The starting design is an 85-residue minibinder that lays two helices across its target, the endonuclease subunit of the Holliday junction resolvasome RuvABC from Hyphomicrobiales.

Target sequence: MPVILGLDIATVTGFALYDTDASLSSIKTGLIKAEGNDAEQKAASIAMQMVKLITSTKDSEGRIGIDFIALEQPMRNVVSFKKTRQTLAGPVEENTINPNALQLSSLSGAVVGIIAAYRLPWVTIPSSTWRKHFLGMGRSPGFDRAAWKRVAVERCRALRITVKNADAAEAVGIAMAAEASQEFRYLKVGRAAA

Starting binder: HSREEEEEENREVIAILIGDLKSLLKFRKENIEYIAKLIAMLKSGKVGEEERKQVEKDLKEVIKVLIVTLEDINDIIDSIEFYMQ

Computed backbone of the complex, before any changes:
């Protein structure tokens, strides 16, 4: 029956394998650590680990055990500025971009590329949407990233979902919110009709 | 999983986050240096009115980027602290 893979893509990516027909305590979680000296090596690292994760779900008939994939939609605007640098040939205008934003974009592209190569259906979910579904609140003034991580871990604990860390807990929230998505509901209707 | 395996994984995560932190700290330094340059240009009195307007616009943009960079730095530090517990 439908299995949702939830992904909280970052340099340390949380994942959750959610079998929608099984108990919540059966949700499997873990981490993908994008390693490398630059953005390209980190992208290659996460891509290879995504292949390993996807293929690790194959059953005895070689069928992939993931039916749907959910990603957190990037909410942060990419902020850049143009910097003028003096050279011997005169002023040169350069675009300067936050390296965190560039790295996240590279990692997301690598993951989506793998997902598409396997022809797995997927959706992106805004952070406020999955937080509202999973935590009961999509926004909380004064919450920093650590506060959001703590409440996600506590929610997993309350639901008896085993997580080793906060990034995995957020991936659980993304996976569970995906069950309510229109795209997932259409997938379920299509499988039942077939 | 043993307590030792969990502590080793946390150290691996911290090491990765420290790498990201180093990149952002370098970026913050570049932003601050550029802000100082733009302020010096405005103080010099050697820029015309149109040039002054452009420098003031550039200054607003780099300050906005610096604010986001500081937020990212704080977020990474918070994450490191979480894994150190």
């Amino acid at each position: 029956m439908p299995v949702i893979l939830g992904l909280d893509i970052a340099t340390v990516t949380g994942f959750a394998l959610y079998d929608t027909d099984a108990s919540l305590s059966s949700i499997k979680t873990g981490l993908i650590k994008a390693e490398g000296n630059d953005a390209e090596q980190k992208a290659a690292s996460i891509a290879m680990q995504m292949v390993k994760l996807i293929t690790s779900t194959k059953d005895s008939e070689g069928r992939i055990g993931i039916d749907f994939i959910a990603l957190e939609q990037p909410m942060r605007n990419v902020v850049s500025f143009k910097k003028t640098r003096q050279t011997l040939a005169g002023p040169v205008e350069e675009n300067t971009i936050n390296p965190n934003a560039l790295q996240l974009s590279s990692l997301s592209g690598a993951v989506v590329g793998i997902i598409a190569a396997y022809r797995l259906p997927w959706v992106t979910i805004p952070s406020s949407t999955w937080r509202k579904h999973f935590l009961g609140m999509g926004r909380s003034p004064g919450f920093d990233r650590a506060a959001w991580k703590r409440v996600a871990v506590e929610r997993c604990r309350a639901l008896r979902i085993t997580v080793k860390n906060a990034d995995a807990a957020e991936a659980v929230g993304i996976a569970m919110a995906a069950e309510a998505s229109q795209e997932f509901r259409y997938l379920k209707v299509g499988r039942a009709a077939a | 999983h043993s307590r030792e395996e969990e502590e080793e994984e946390n150290r691996e995560v911290i090491a990765i986050l420290i790498g990201d932190l180093k990149s952002l700290l370098k970026f913050r330094k570049e932003n601050i240096e550029y802000i100082a340059k733009l302020i010096a240009m405005l103080k010099s009195g050697k820029v015309g009115e149109e040039e002054r307007k452009q420098v003031e616009k550039d200054l607003k943009e780099v300050i906005k980027v610096l604010i986001v960079t500081l937020e990212d730095i704080n977020d990474i530090i918070d994450s490191i602290e979480f894994y150190m517990q």

The binder's first helix runs from the target's Lys33 and Val12, past Thr11 and Pro99, to a strand bearing Phe81. The second returns from Phe81, past Asn100, toward the target's Arg145 and Asp167.

All structures, and all gains, losses and ties in binding, are computed estimates rather than measurements. Each step mutates the best design so far, called the parent.

## Step 1

Q: What happens to predicted affinity when E6D, E9G and D75M enter the binder?

A: It falls. In the first helix, Glu9 packs against the target's Leu31 and Lys33 and forms a salt bridge with the lysine, which glycine only grazes. In the second, Met75 still rests on the target's Arg145 but lacks the aspartate's salt bridge. Asp6, like Glu6, hardly reaches the target's Lys164. The lost charge pairs may explain the drop, as may glycine's tendency to loosen helices. The parent stays.

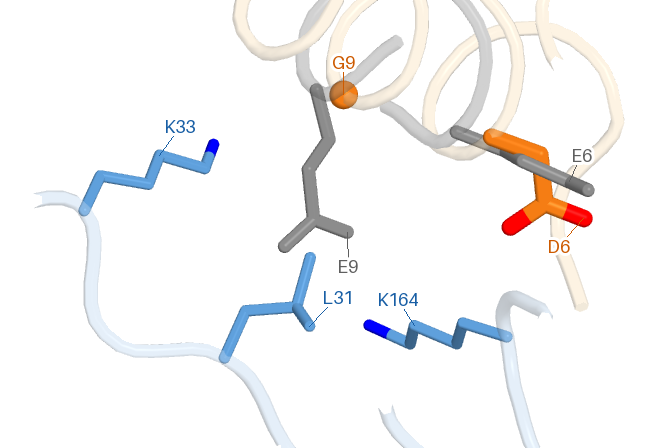
E9G and E6D near the target's Leu31, Lys33 and Lys164, with old side chains gray, new ones orange and target residues blue. Here and below, any dashes link polar atoms that lie close in one sampled model; the text goes by what most predictions agree on, which may be fewer bonds.

## Step 2

Q: Is V62L with S79D a gain, a loss or neutral for modelled binding?

A: Neutral. Both lie in the second helix. Leu62 sits against the target's Phe81, as valine does. Ser79 only brushes the target's Arg145 and Lys149, whereas Asp79 forms salt bridges with both. These bring no net benefit, perhaps because water competes for the charges. Neither mutation is kept.

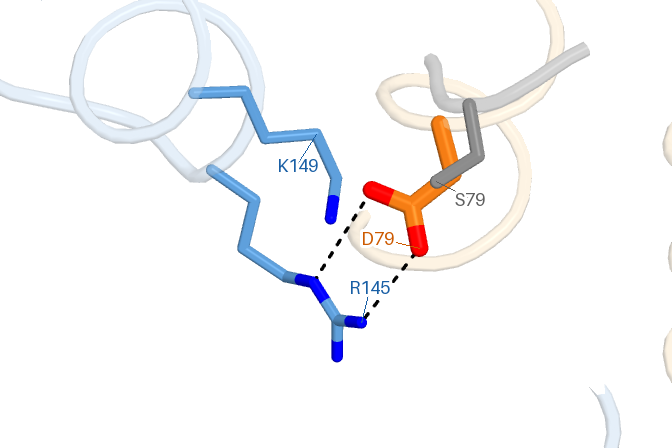
S79D beside the target's Arg145 and Lys149.

## Step 3

Q: Up, down or flat: predicted binding after E6D alone?

A: Flat. The shorter acid turns a glancing contact with the target's Lys164 into a salt bridge, apparently worth little here. The parent is unchanged.

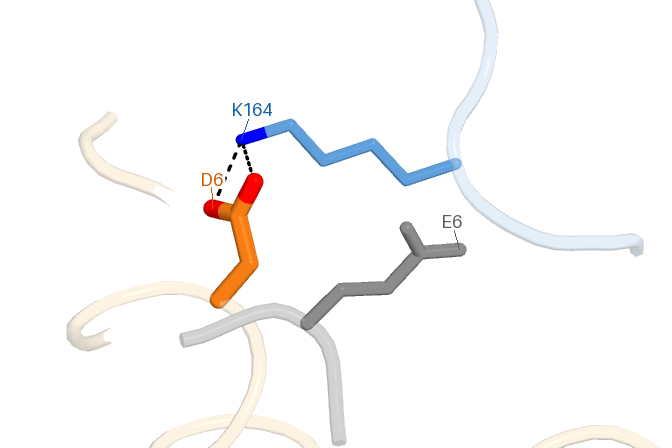
E6D beside the target's Lys164.

## Step 4

Q: What's the computed verdict on D58N, K60E and E61D?

A: Favorable: stronger predicted binding. In the second helix, Asp61 settles against the target's Phe81, which Glu61 only skims. Asn58 edges up to the target's Phe81 and Lys82, where Asp58 has no lasting contact, and position 60 stays out of the interface. The binder's Tyr34 also gains a hydrogen bond to the Lys82 backbone. A closer fit along this strand may be the reason. All three mutations carry forward.

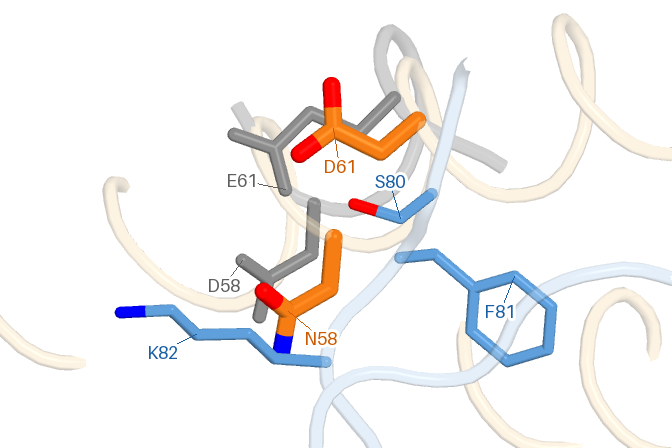
E61D and D58N by the target's Ser80, Phe81 and Lys82.

## Step 5

Q: Do D20Q and D75E reduce the binder's predicted hold?

A: Yes, greatly, and no reliable pose emerges. In the parent, Asp20, midway along the first helix, hydrogen-bonds to the target's Thr11 and Gln103 and pairs with its Lys42. Glutamine is longer and uncharged, so it probably fits this network poorly. Glu75 keeps the charge that pairs with the target's Arg145, but its extra length could also matter. Both are dropped.

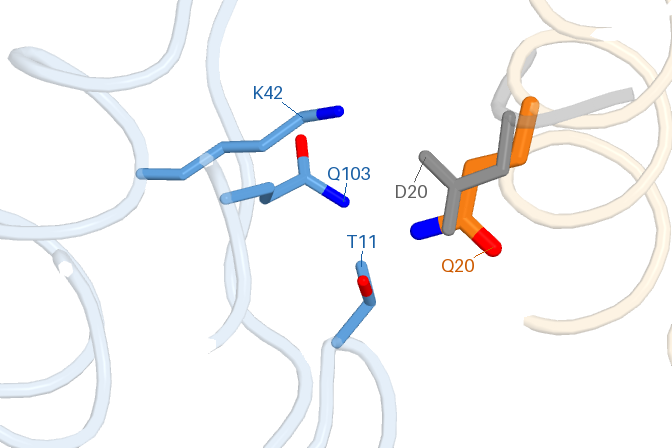
D20Q, with the variant laid onto the parent's pose, near the target's Thr11, Lys42 and Gln103.

## Step 6

Q: How does predicted affinity respond to V62E and V65N?

A: It falls steeply, and the binder cannot be placed with confidence. Both parent valines lie against the target's Phe81, and Val65 also meets its Val79 and Ser80. Polar replacements are costly to bury and probably spoil this hydrophobic patch. The parent stays.

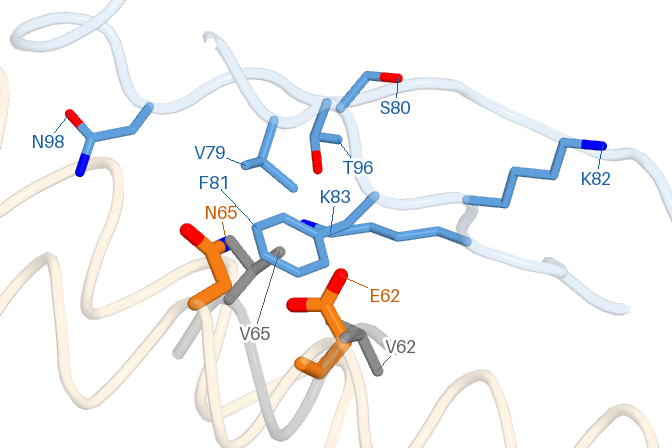
V65N and V62E among the target's Val79, Ser80, Phe81, Lys82, Lys83, Thr96 and Asn98.

## Step 7

Q: Does I76F count as a gain, a loss or neutral in the prediction?

A: A gain. Ile76, in the second helix, has no stable contact with the target, while the larger ring plausibly fills a gap by reaching the target's Asn100. Contacts shift elsewhere too: the binder's Phe27 leaves the target's Ile97 and Asn98 for Phe81, and its Asn31 hydrogen-bonds to the target's Lys83. This variant becomes the parent.

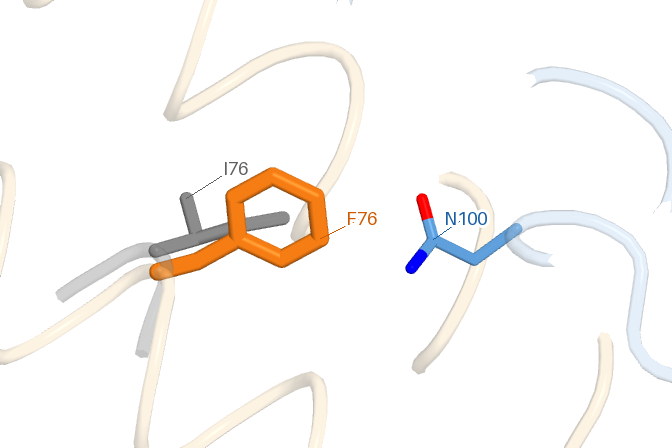
I76F beside the target's Asn100.

## Step 8

Q: Is modelled binding up, down or flat after E12Q, V62K and Y83F?

A: Sharply down, and the pose shifts. Gln12 loses the glutamate's salt bridge to the target's Lys33. Lys62 brings a charge to the target's Phe81 and scarcely meets the ring. Near the binder's end, Phe83 lacks the hydroxyl that lets tyrosine hydrogen-bond to the target's Asp167, and it lands on Val12 and Lys33 instead. Any of these could contribute, and none is kept.

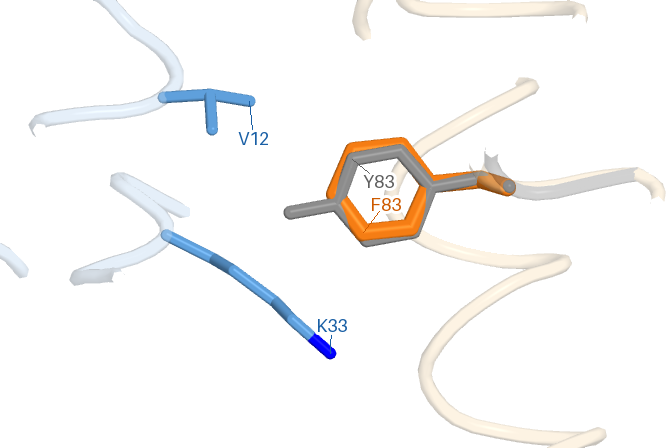
Y83F, with the old binder laid onto the new pose, near the target's Val12 and Lys33.

## Step 9

Q: What's the verdict on V62L with T69V?

A: Favorable: binding is predicted to strengthen. The partners are unchanged, with position 62 on the target's Phe81 and position 69, further along the helix, on its Asn98. The binder's Asn58 gains a hydrogen bond to the target's Lys82 backbone as Tyr34 loses one. More hydrophobic surface may improve the fit, but V62L was also in the neutral pair of step 2, and neither mutation is tested alone. Both join the parent.

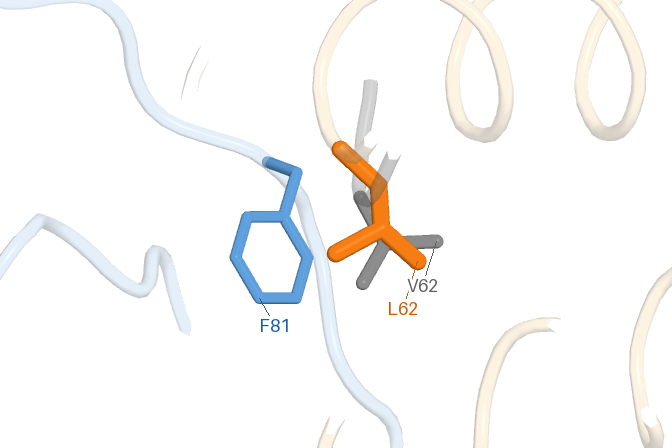
V62L beside the target's Phe81.

## Step 10

Q: Does E71A weaken the modelled hold on the target?

A: No, it is about the same. Alanine gives up this second-helix salt bridge to the target's Arg145 and makes no lasting contact. The bridge seems dispensable, perhaps because the binder's Asp75 also pairs with that arginine. The parent keeps Glu71.

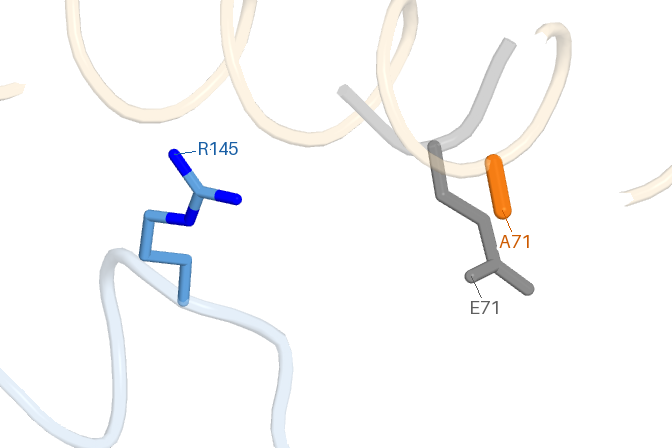
E71A near the target's Arg145.

## Step 11

Q: What happens to computed affinity when L62W is introduced?

A: It drops sharply. Tryptophan retains leucine's contact with the target's Phe81, adds Lys83 and Thr96, and hydrogen-bonds to the Lys82 backbone. However, the binder's Phe27 and Asn31 both lose Phe81, and Asn31 loses its bond to Lys83. The bulky ring seems to displace useful neighbors. Leucine stays.

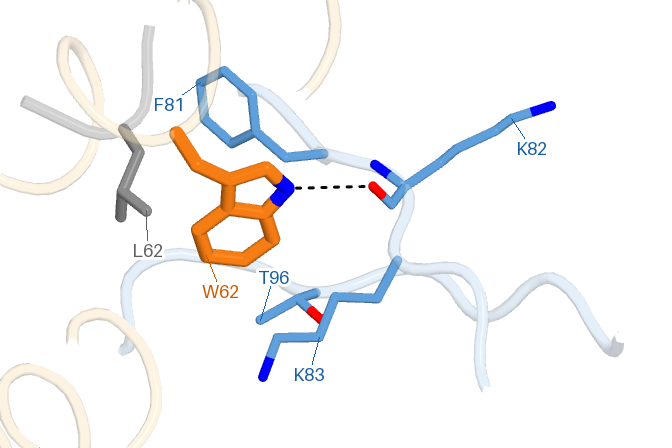
L62W among the target's Phe81, Lys82, Lys83 and Thr96.

## Step 12

Q: Gain, loss or neutral: how do E6D and F82E affect predicted binding?

A: A gain. Glu6 has no stable contact in this parent, while Asp6 forms a salt bridge with the target's Lys164, to which the binder's His1 now hydrogen-bonds. At the other end of the chain, Phe82 rests on the target's Asn165, whereas Glu82 lies against Ala166 and hydrogen-bonds to its backbone. E6D alone was neutral, which hints at Glu82, though that was in a different parent. Both carry forward.

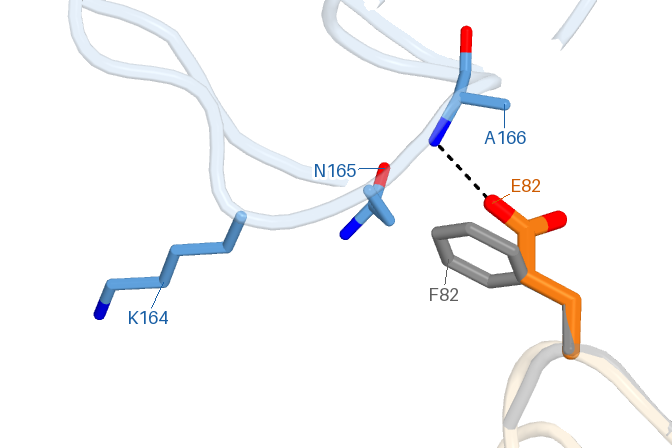
F82E by the target's Lys164, Asn165 and Ala166.

## Step 13

Q: Up, down or flat: expected binding after Y34N and Y83Q?

A: Far down. Tyr34, late in the first helix, leans on the target's Lys83 and hydrogen-bonds to the Thr84 backbone, while asparagine loses touch. Gln83 preserves a bond to the target's Asn165 but gives up the tyrosine's bond to Asp167 and its packing on Leu31 and Asn165. The smaller amides probably lack the reach and surface of the rings. Both tyrosines remain.

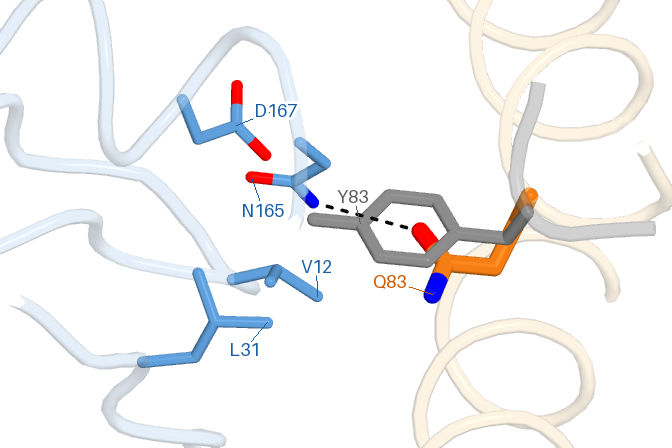
Y83Q near the target's Val12, Leu31, Asn165 and Asp167.

## Step 14

Q: What verdict do N31T and D61E receive?

A: Unfavorable: weaker predicted binding. Asn31 and Asp61, one from each helix, both lie against the target's Phe81. Thr31 only grazes it and loses the hydrogen bond to the target's Lys83, while Glu61 merely brushes the target's Val79. The binder's Asn58 also lets go of Lys82. The fit here seems sensitive to side-chain shape and length, and the parent stays.

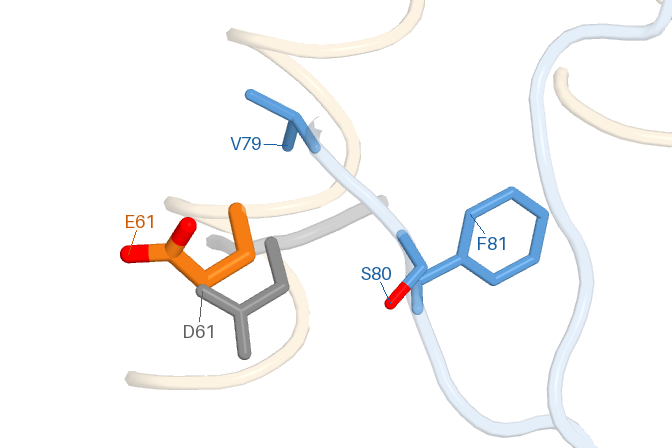
D61E by the target's Val79, Ser80 and Phe81.

## Step 15

Q: Do F27N and E82L reduce the predicted hold?

A: Yes, severely. From the first helix, Phe27 spans the target's Phe81, Thr96, Ile97 and Pro99, while asparagine reaches only Pro99. Leu82 trades the backbone hydrogen bond at the target's Ala166 for packing on Ala146, Lys149 and Arg150. Losing the broad aromatic contact is a likely cause, though the two effects cannot be separated. Neither mutation is kept.

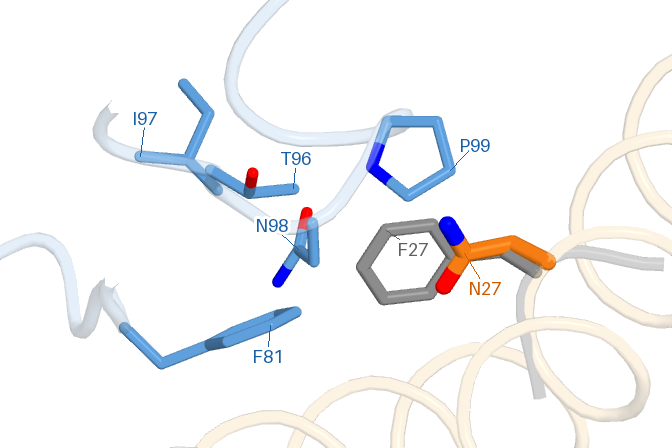
F27N among the target's Phe81, Thr96, Ile97, Asn98 and Pro99.

## Step 16

Q: What happens to predicted affinity with L24E and F76Y?

A: It falls a long way. In the first helix, Glu24 replaces leucine's packing on the target's Pro99 and Asn100 with hydrogen bonds to Asn98 and Asn100. Tyr76 likewise bonds to Asn100, where phenylalanine packs. The new bonds probably fail to repay the lost packing and the cost of burying polar groups. The parent stays.

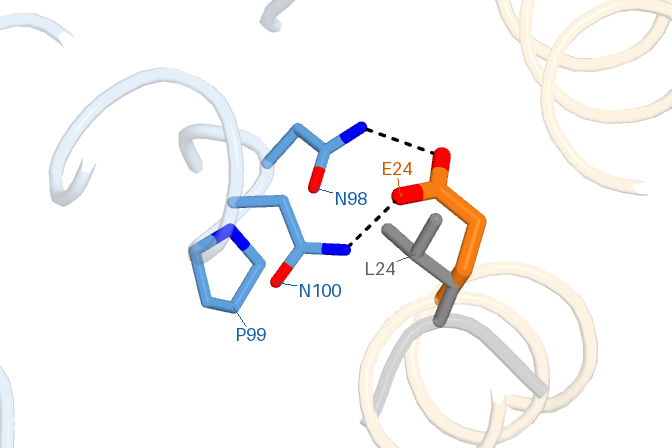
L24E by the target's Asn98, Pro99 and Asn100.

## What the target wants

The best design comes from step 12 and carries E6D, D58N, K60E, E61D, V62L, T69V, I76F and F82E. It is predicted to bind far better than the start, with a confidently modelled interface.

Final binder: HSREEDEEENREVIAILIGDLKSLLKFRKENIEYIAKLIAMLKSGKVGEEERKQVEKNLEDLIKVLIVVLEDINDFIDSIEEYMQ

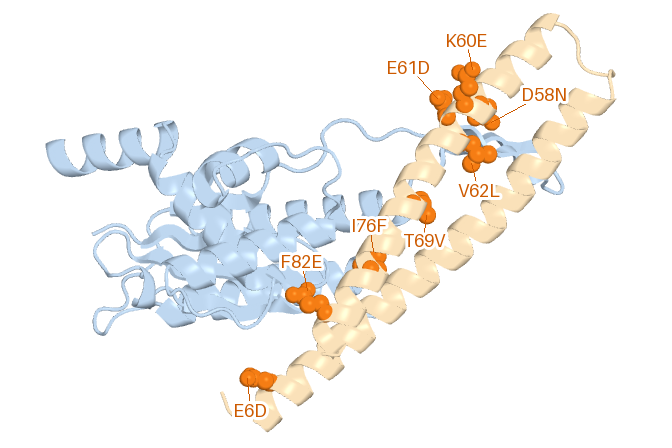
The final complex, with the target pale blue, the binder pale orange and side chains that differ from the start as orange spheres.

The predictions favor hydrophobic packing around the target's Phe81 and its Asn98 to Asn100 loop, supplied by the binder's Leu24, Phe27, Leu62, Val65, Val69 and Phe76. Around Phe81 they also favor short polar side chains at binder positions 31, 58 and 61.

Elsewhere they favor well-placed acids on the binder: Asp20 at the target's Thr11, Lys42 and Gln103, Glu9 and Glu12 at Lys33, Asp75 at Arg145, and Glu82 at the Ala166 backbone. Tyrosines at binder positions 34 and 83 supply both packing and hydrogen bonds. Most of these preferences rest on mutations made in groups, so individual contributions are uncertain.

The predictions argue against polar or charged replacements in the hydrophobic patch, tryptophan at position 62, and shrinking the aromatic residues. An extra salt bridge or a longer list of contacts does not by itself mean stronger predicted binding.